Q: The target is the bacterial nicotinamide-nucleotide amidohydrolase PncC: MSELFDSELLDQAAQVLDSARRAGLRIATAETVTGGLVAAALTSVAGASTVFERGFVLYHASVKAVGLGVGPEIAQEHGLVSAAVTEGIANGILEHSAADAGVALTGYAGPTGGNDRDPVGTVYTSAVLRDGKIVTERHVFDGDRTAVKLQAVEAALRLLGDQLGGSDAR

The starting binder is a nanobody: QVQLQESGGGLVQAGGSLRLSCAASGNLASMFLVGWYRQAPGKEREFVAGIISRTTFYADSVKGRFTISRDNAKNTVYLQMNSLKPEDTAVYYCAALGLEENRNYWGQGTQVTVSS

Co-folded model of the target and the binder:
Amino acid sequence: MSELFDSELLDQAAQVLDSARRAGLRIATAETVTGGLVAAALTSVAGASTVFERGFVLYHASVKAVGLGVGPEIAQEHGLVSAAVTEGIANGILEHSAADAGVALTGYAGPTGGNDRDPVGTVYTSAVLRDGKIVTERHVFDGDRTAVKLQAVEAALRLLGDQLGGSDAR
Amino acid sequence: QVQLQESGGGLVQAGGSLRLSCAASGNLASMFLVGWYRQAPGKEREFVAGIISRTTFYADSVKGRFTISRDNAKNTVYLQMNSLKPEDTAVYYCAALGLEENRNYWGQGTQVTVSS
């Protein structure tokens, strides 16, 4: 079988899609460190096209701060991997797509990178809902590059799902 | 150690022009993410203009009057300031982000004074 993700992660993705569908909302993703894996998990579920609007992959440093309207001021003050930049990217999903909700990530998957504030394994996730609701988490995940990325996918799906579960259905 | 040096400040009459330069030494040779900031006496430092890769950003108060540019061969970023107003009077600082360190570096500042 060509399963890229375990059944637990795919069940999470399905739950996120179901929550969006019930709320009448479209969703989008903006990924750096995960390279598109959140979008891949969502699109592995049949029927994703009814609610998944698009995914942005902002991988190279030249794109992270500008790709969805995050400006140099925030990136200079907080760094390219930071809560503030991740929140800016999340807000940019709503400005640069037709989505009503989304999730963004920045982080260091390793084996290189990181710094005193944010060691390898650090991932910021921000989930945003139209009407200004935004929630940001910081995690320091264990394991190798792949393990960090997959844990980040799980955290992003959970955070987005939490935001969608809190909204009233139309 | 990374050092940034601003130059090109001075006294100019309203309506005039100045060009500021920010030159980097050390491993900040790319000048990839550079911002210009200014601080007038008694006020907080504020963003003026920035450049990330090839994309430029401007505060609303300077749009159409100021232009930021980069010369990679000289490892220098410029701020061309046209149609200057007395409210542009401030110390101007450049800042550059060190990508490996995720750390911002500041210059010492250059004074711009616009007389009416």

A: Every structure and outcome here is a computed prediction about the interface, not a laboratory measurement.

Q: Numbering each chain sequentially, the first variant is E101R/N102I, in CDR3. Glu101 grazes the target's Asn115, while Asn102 rests on target Gly79 and hydrogen-bonds to Tyr108 and the backbone of Leu80 and Val81. What happens?

A: Predicted binding is much weaker, and the nanobody cannot be placed reliably. Isoleucine's side chain cannot make asparagine's hydrogen bonds, a plausible cause, though the arginine may also contribute.

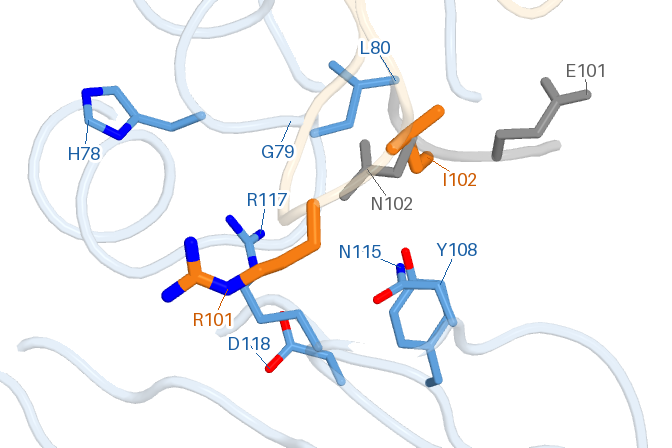
E101R/N102I laid onto the earlier pose, with old side chains gray, new ones orange and target residues, including Gly79, Leu80, Tyr108 and Asn115, blue. These views use one predicted model apiece and draw its polar contacts as dashes; the text counts only contacts that most of the models share.

Q: What about L99I? This CDR3 leucine lies against the target's Ala61.

A: The variant is predicted to bind worse. Ile99 meets target Leu80 instead, and the binder's Ile52 loses target Pro72. Branching closer to the backbone may make isoleucine a poorer fit, despite its similar hydrophobicity.

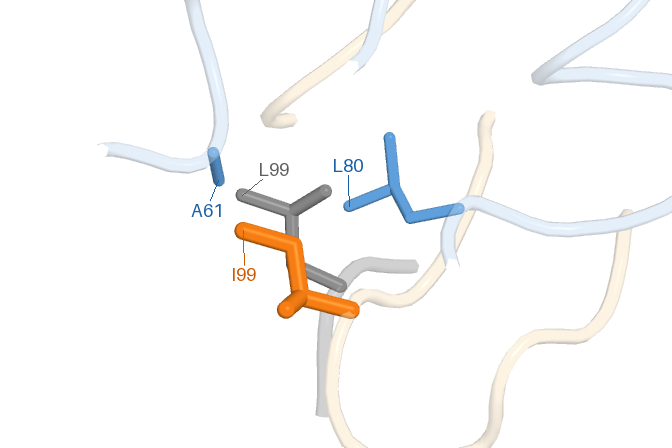
L99I beside target Ala61 and Leu80.

Q: Asn104 in CDR3 touches the target's Gln76 and hydrogen-bonds to it. How does N104D fare?

A: Predicted binding is greatly reduced, with no dependable placement on the target. Aspartate keeps the shape but gives up a hydrogen-bond donor and adds a negative charge, which may be poorly tolerated beside Gln76.

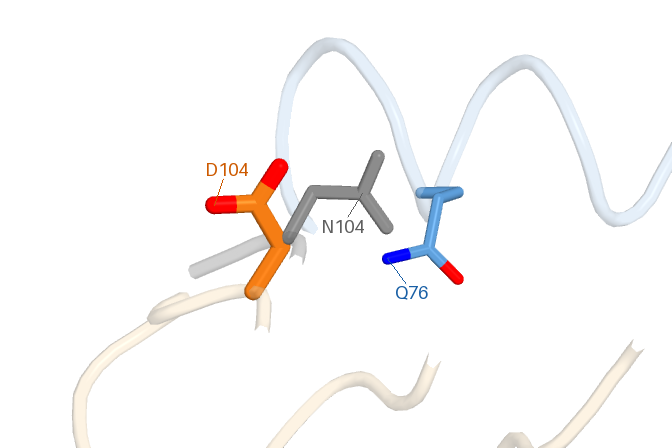
N104D with target Gln76.

Q: L97K puts lysine where a CDR3 leucine contacts the target's Leu80. What follows?

A: Predicted binding is weaker. Lys97 turns to target Gln76 and bonds to its backbone, while the binder's Tyr37 and Ala95 lose their hydrogen bonds to that residue. The new polar contacts apparently do not repay the loss of those bonds and of the hydrophobic contact.

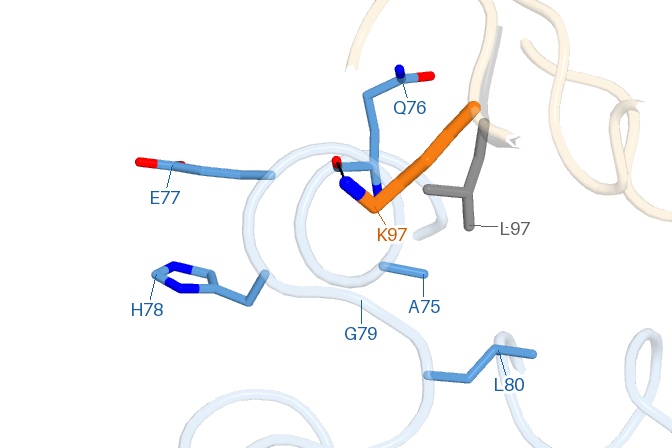
L97K along the target stretch from Ala75 to Leu80.

Q: And G50Y/A95Q? Gly50 in CDR2 skims the target's Pro72, and Ala95 in CDR3 bonds through its backbone to target Gln76.

A: This pair is predicted to bind far worse, and no trustworthy arrangement emerges. Both edits add bulk where small residues approach the target, so crowding is likely, but either could be responsible.

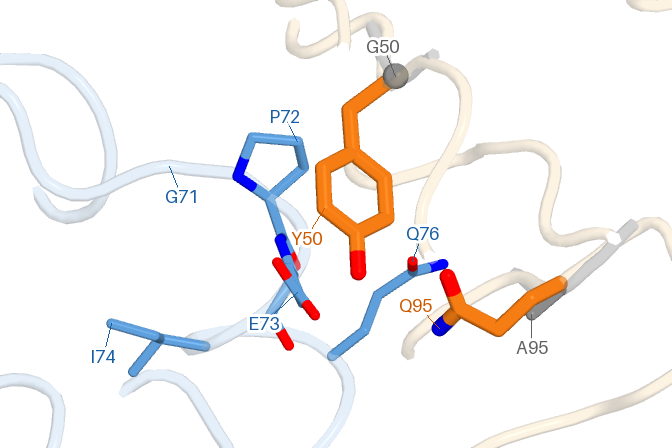
G50Y/A95Q laid onto the earlier pose, near target Pro72, Glu73 and Gln76.

Q: L99N returns to the leucine against target Ala61. What does a polar side chain do there?

A: It reduces predicted binding. Asn99 only brushes target Ala61 and Leu80, and the bonds from binder Tyr37 and Ala95 to target Gln76 disappear. Together with L99I, this suggests that both leucine's shape and its nonpolar character matter.

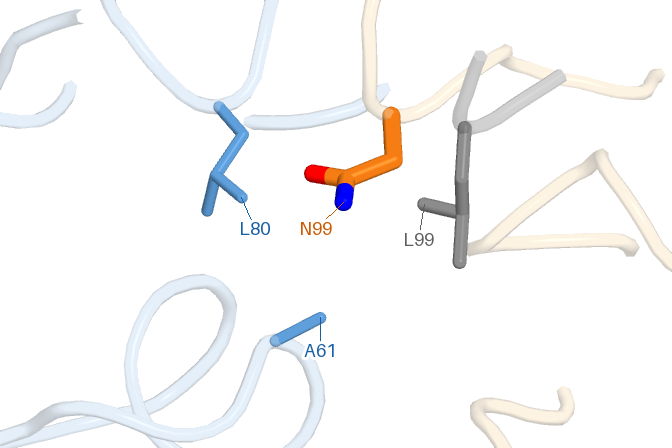
L99N beside target Ala61 and Leu80.

Q: Next is E100G/N104S, both in CDR3. Glu100 has no consistent partner, and Asn104 bonds to target Gln76. What is the result?

A: Predicted binding is stronger, and this becomes the running best, with both edits carried forward. The backbone of Gly100 bonds to target Tyr108 and Asn115, while Ser104 bonds to both the backbone and side chain of Gln76. Binder Leu97 loses target Leu80, among other shifts. A freer loop, the removal of a charge or the compact hydroxyl could each help, and the pair does not separate them.

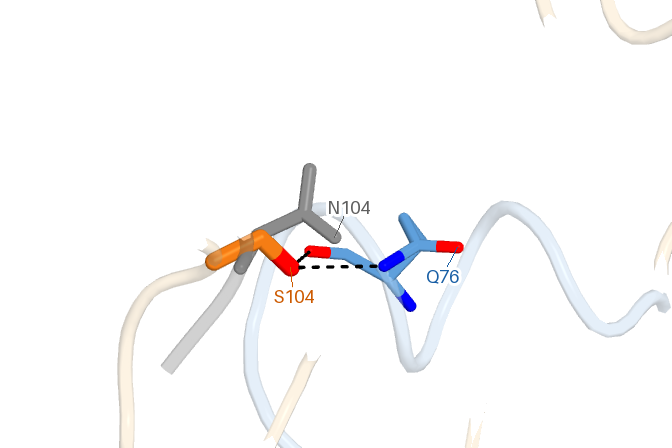
The N104S edit with target Gln76.

Q: On that background, what does L33P/E101W do? Leu33 in CDR1 lies against target Pro72, Ala75 and Gln76, and Glu101 lightly touches target Gly79, Leu80, Tyr108 and Asn115.

A: Predicted binding is sharply reduced, leaving the nanobody's position uncertain. Proline may distort CDR1 and remove its contact with the target helix, or tryptophan may crowd the target's loops.

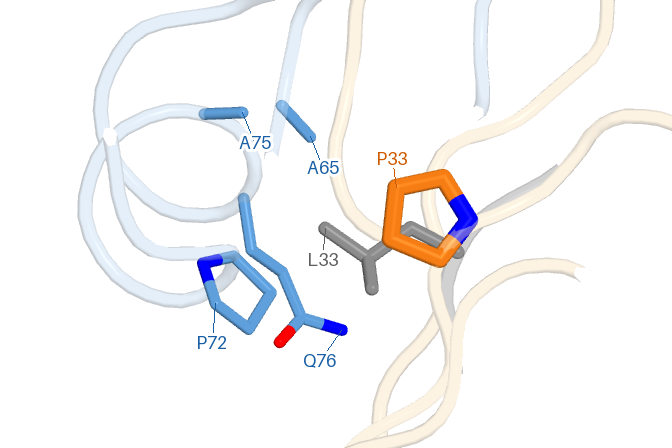
L33P with target Ala65, Pro72, Ala75 and Gln76.

Q: Phe57 in CDR2 covers the target's Val66 and Pro72. How does F57I compare?

A: It is predicted to bind much worse, with no convincing docked arrangement. Isoleucine is still hydrophobic, so this patch probably needs the reach and flat face of an aromatic ring, which often pairs well with proline.

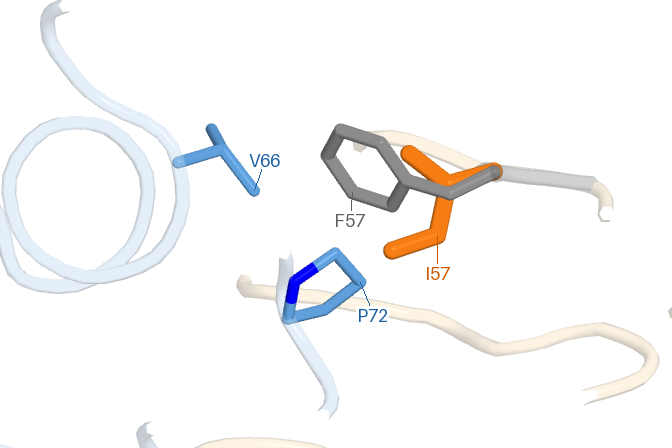
F57I laid onto the earlier pose, beside target Val66 and Pro72.

Q: S104A changes the serine that hydrogen-bonds to target Gln76. What is the effect?

A: Predicted binding is reduced. Ala104 still touches Gln76 but has no hydroxyl to bond with, and binder Tyr37 loses its bond there too. With the aspartate result, this points to a preference for a neutral, polar side chain.

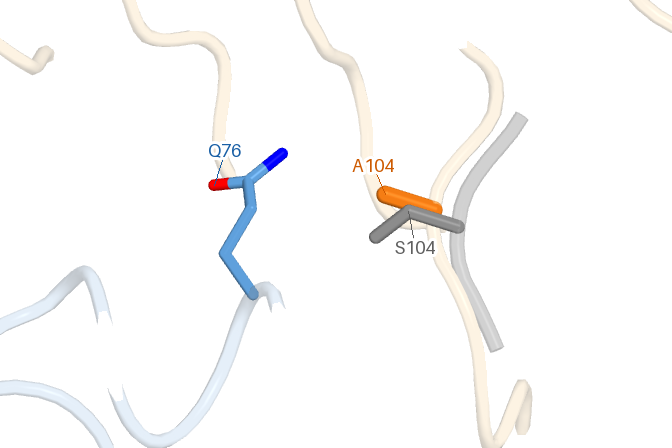
S104A with target Gln76.

Q: What about G35T, at a CDR1 glycine that just reaches target Gln76?

A: Predicted binding is essentially unchanged, so the running best keeps glycine. Thr35 contacts Gln76 and hydrogen-bonds to it, but binder Tyr37 gives up those same interactions. One partner seems simply to replace another.

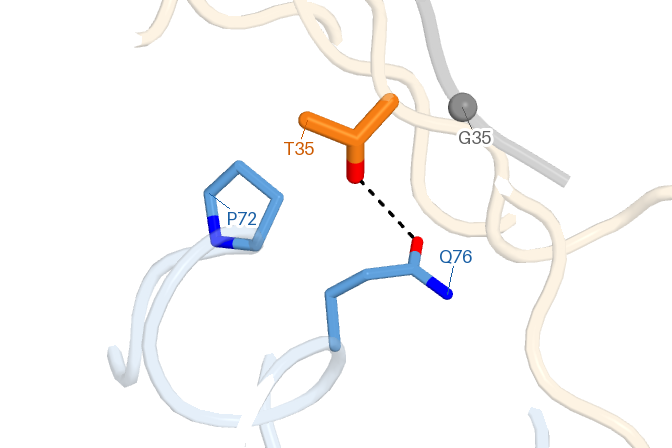
G35T near target Pro72 and Gln76.

Q: G100M replaces the glycine whose backbone bonds to target Tyr108 and Asn115. How does it fare?

A: Predicted binding is improved, and Met100 joins the running best. The methionine only grazes target Gly114 and Asn115, so its own contacts do not explain the gain. Binder Asn102, however, leaves target Asn115 and Asp116 and regains Gly79 and the Leu80 backbone, which suggests that CDR3 settles more favorably.

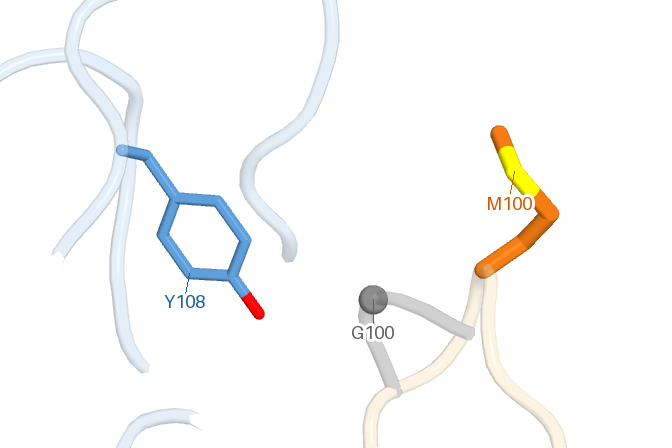
G100M with target Tyr108.

Q: Now L33G/F57Y. In the running best, Leu33 contacts target Gln76, and Phe57 still covers target Val66 and Pro72. What changes?

A: Predicted binding is far weaker. Tyr57 keeps the ring's contacts, whereas Gly33 has no lasting contact, and binder Leu97 now meets target Ala75 and Gln76. Losing the leucine side chain looks the likelier cause, though a cost from the tyrosine cannot be excluded.

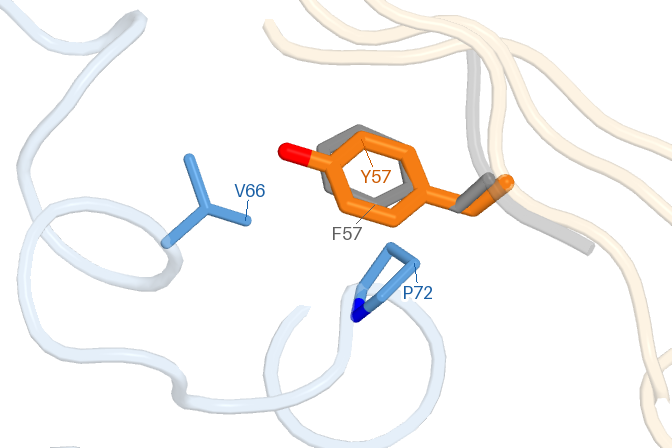
F57Y beside target Val66 and Pro72.

Q: And E101G/N102A? Glu101 brushes target Asn115, while Asn102 sits on target Gly79 and bonds to Tyr108 and the Leu80 and Val81 backbone.

A: The variant is predicted to bind much worse. Neither new residue holds a contact, and the nanobody shifts, its Phe32 moving from target Ala61 and Ser62 to Ala75 and Gln76. Asn102 probably anchors the loop, although both variants that replace it also alter Glu101.

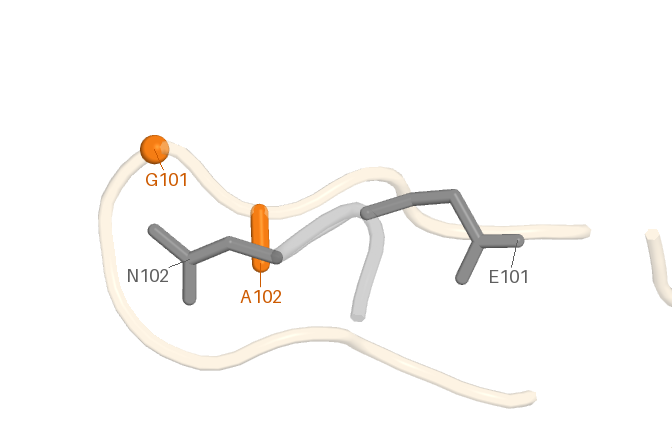
E101G/N102A with the old binder laid onto the new pose and no target residue close enough to draw.

Q: What does L33V do to the CDR1 contact with target Gln76?

A: Predicted binding is weaker. Val33 scarcely reaches Gln76, and binder Ile52 trades target Ser62 for Ala65. Valine is nonpolar but seems too short to fill the space.

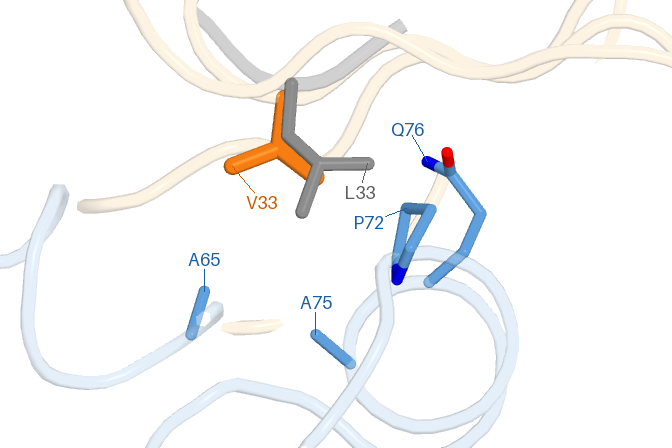
L33V with target Ala65, Pro72, Ala75 and Gln76.

Q: L97F/M100G changes the leucine against target Leu80 and the methionine skimming target Gly114 and Asn115. What comes of that?

A: Predicted binding is greatly reduced, and the complex has no reliable geometry. Restoring glycine undoes an earlier gain, but that residue was compatible with a defined interface before, so the bulky Phe97 probably adds a problem of its own.

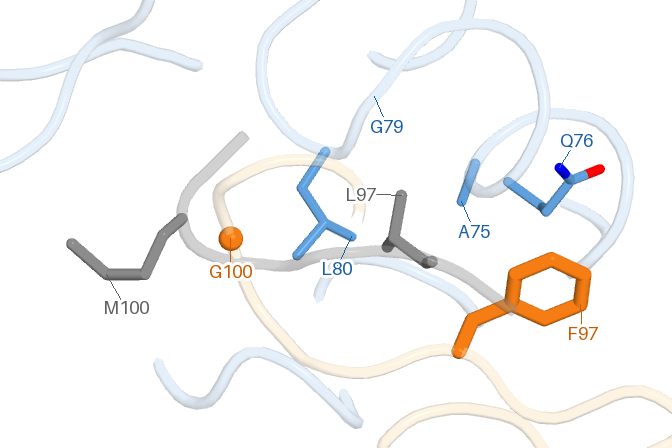
L97F/M100G near target Ala75, Gln76, Gly79 and Leu80.

Q: How about L33I, again at the leucine touching target Gln76?

A: Predicted binding is about the same, and leucine stays. Ile33 contacts target Ala75 and Gln76, while binder Leu99 gains target Ala61 and binder Leu97 loses target Leu80. A nonpolar side chain of equal size appears to serve equally well.

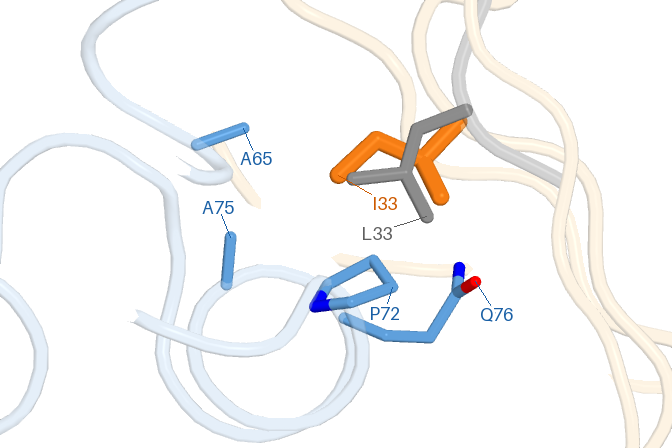
L33I with target Ala65, Pro72, Ala75 and Gln76.

Q: And L33S, putting serine at that same contact with target Gln76?

A: Predicted binding is much weaker. Ser33 makes only glancing contact, and binder Ser104 loses its bond to the Gln76 side chain. Across this series, position 33 seems to need nonpolar bulk, perhaps to hold Gln76 in place for its hydrogen-bond partners.

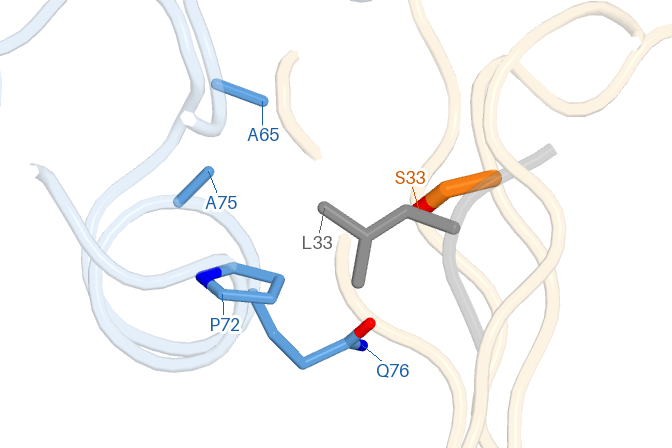
L33S with target Ala65, Pro72, Ala75 and Gln76.

Q: Which design is best overall?

A: It carries E100M/N104S relative to the start and is predicted to bind far better, with moderate confidence in the modelled interface. Its sequence is: QVQLQESGGGLVQAGGSLRLSCAASGNLASMFLVGWYRQAPGKEREFVAGIISRTTFYADSVKGRFTISRDNAKNTVYLQMNSLKPEDTAVYYCAALGLMENRSYWGQGTQVTVSS

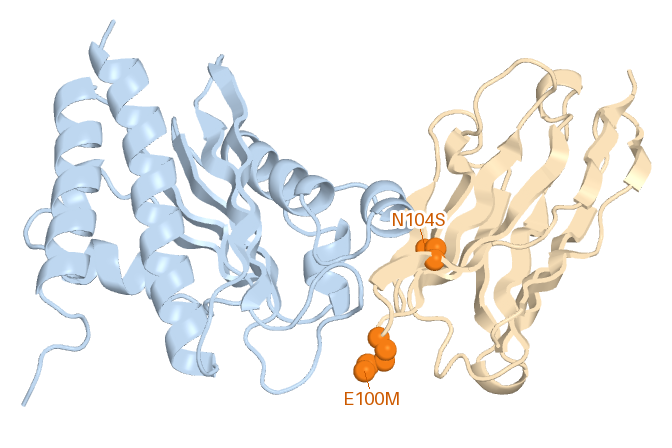
The final complex, with the target pale blue, the binder pale orange and the side chains changed by E100M/N104S as orange spheres.

Q: What does this target want from a binder?

A: The predictions favor surrounding the target's helical Gln76 with a leucine-sized nonpolar side chain at binder position 33, a neutral hydrogen-bonding one such as Ser104, the ring of Tyr37, and backbone bonds from the small Gly35 and Ala95.

They also favor hydrophobic cover nearby. The binder's aromatic Phe57 lies over target Val66 and Pro72, and binder Phe47 and Ile52 share that proline. Binder Phe32 meets target Ala61 and Ser62, and binder Leu97 and Leu99 meet target Leu80. Binder Asn102 appears to tie CDR3 to the target's Tyr108 and the Leu80 and Val81 backbone, with methionine preferred over glycine at binder position 100, probably for indirect reasons.

On the binder, the predictions argue against shrinking Leu33, removing the ring at 57, putting lysine at 97, swapping Leu99 for isoleucine or asparagine, and using aspartate or alanine at 104. Less certainly, because the evidence comes from paired edits, they favor keeping Asn102 and avoiding extra bulk at positions 50, 95 and 97.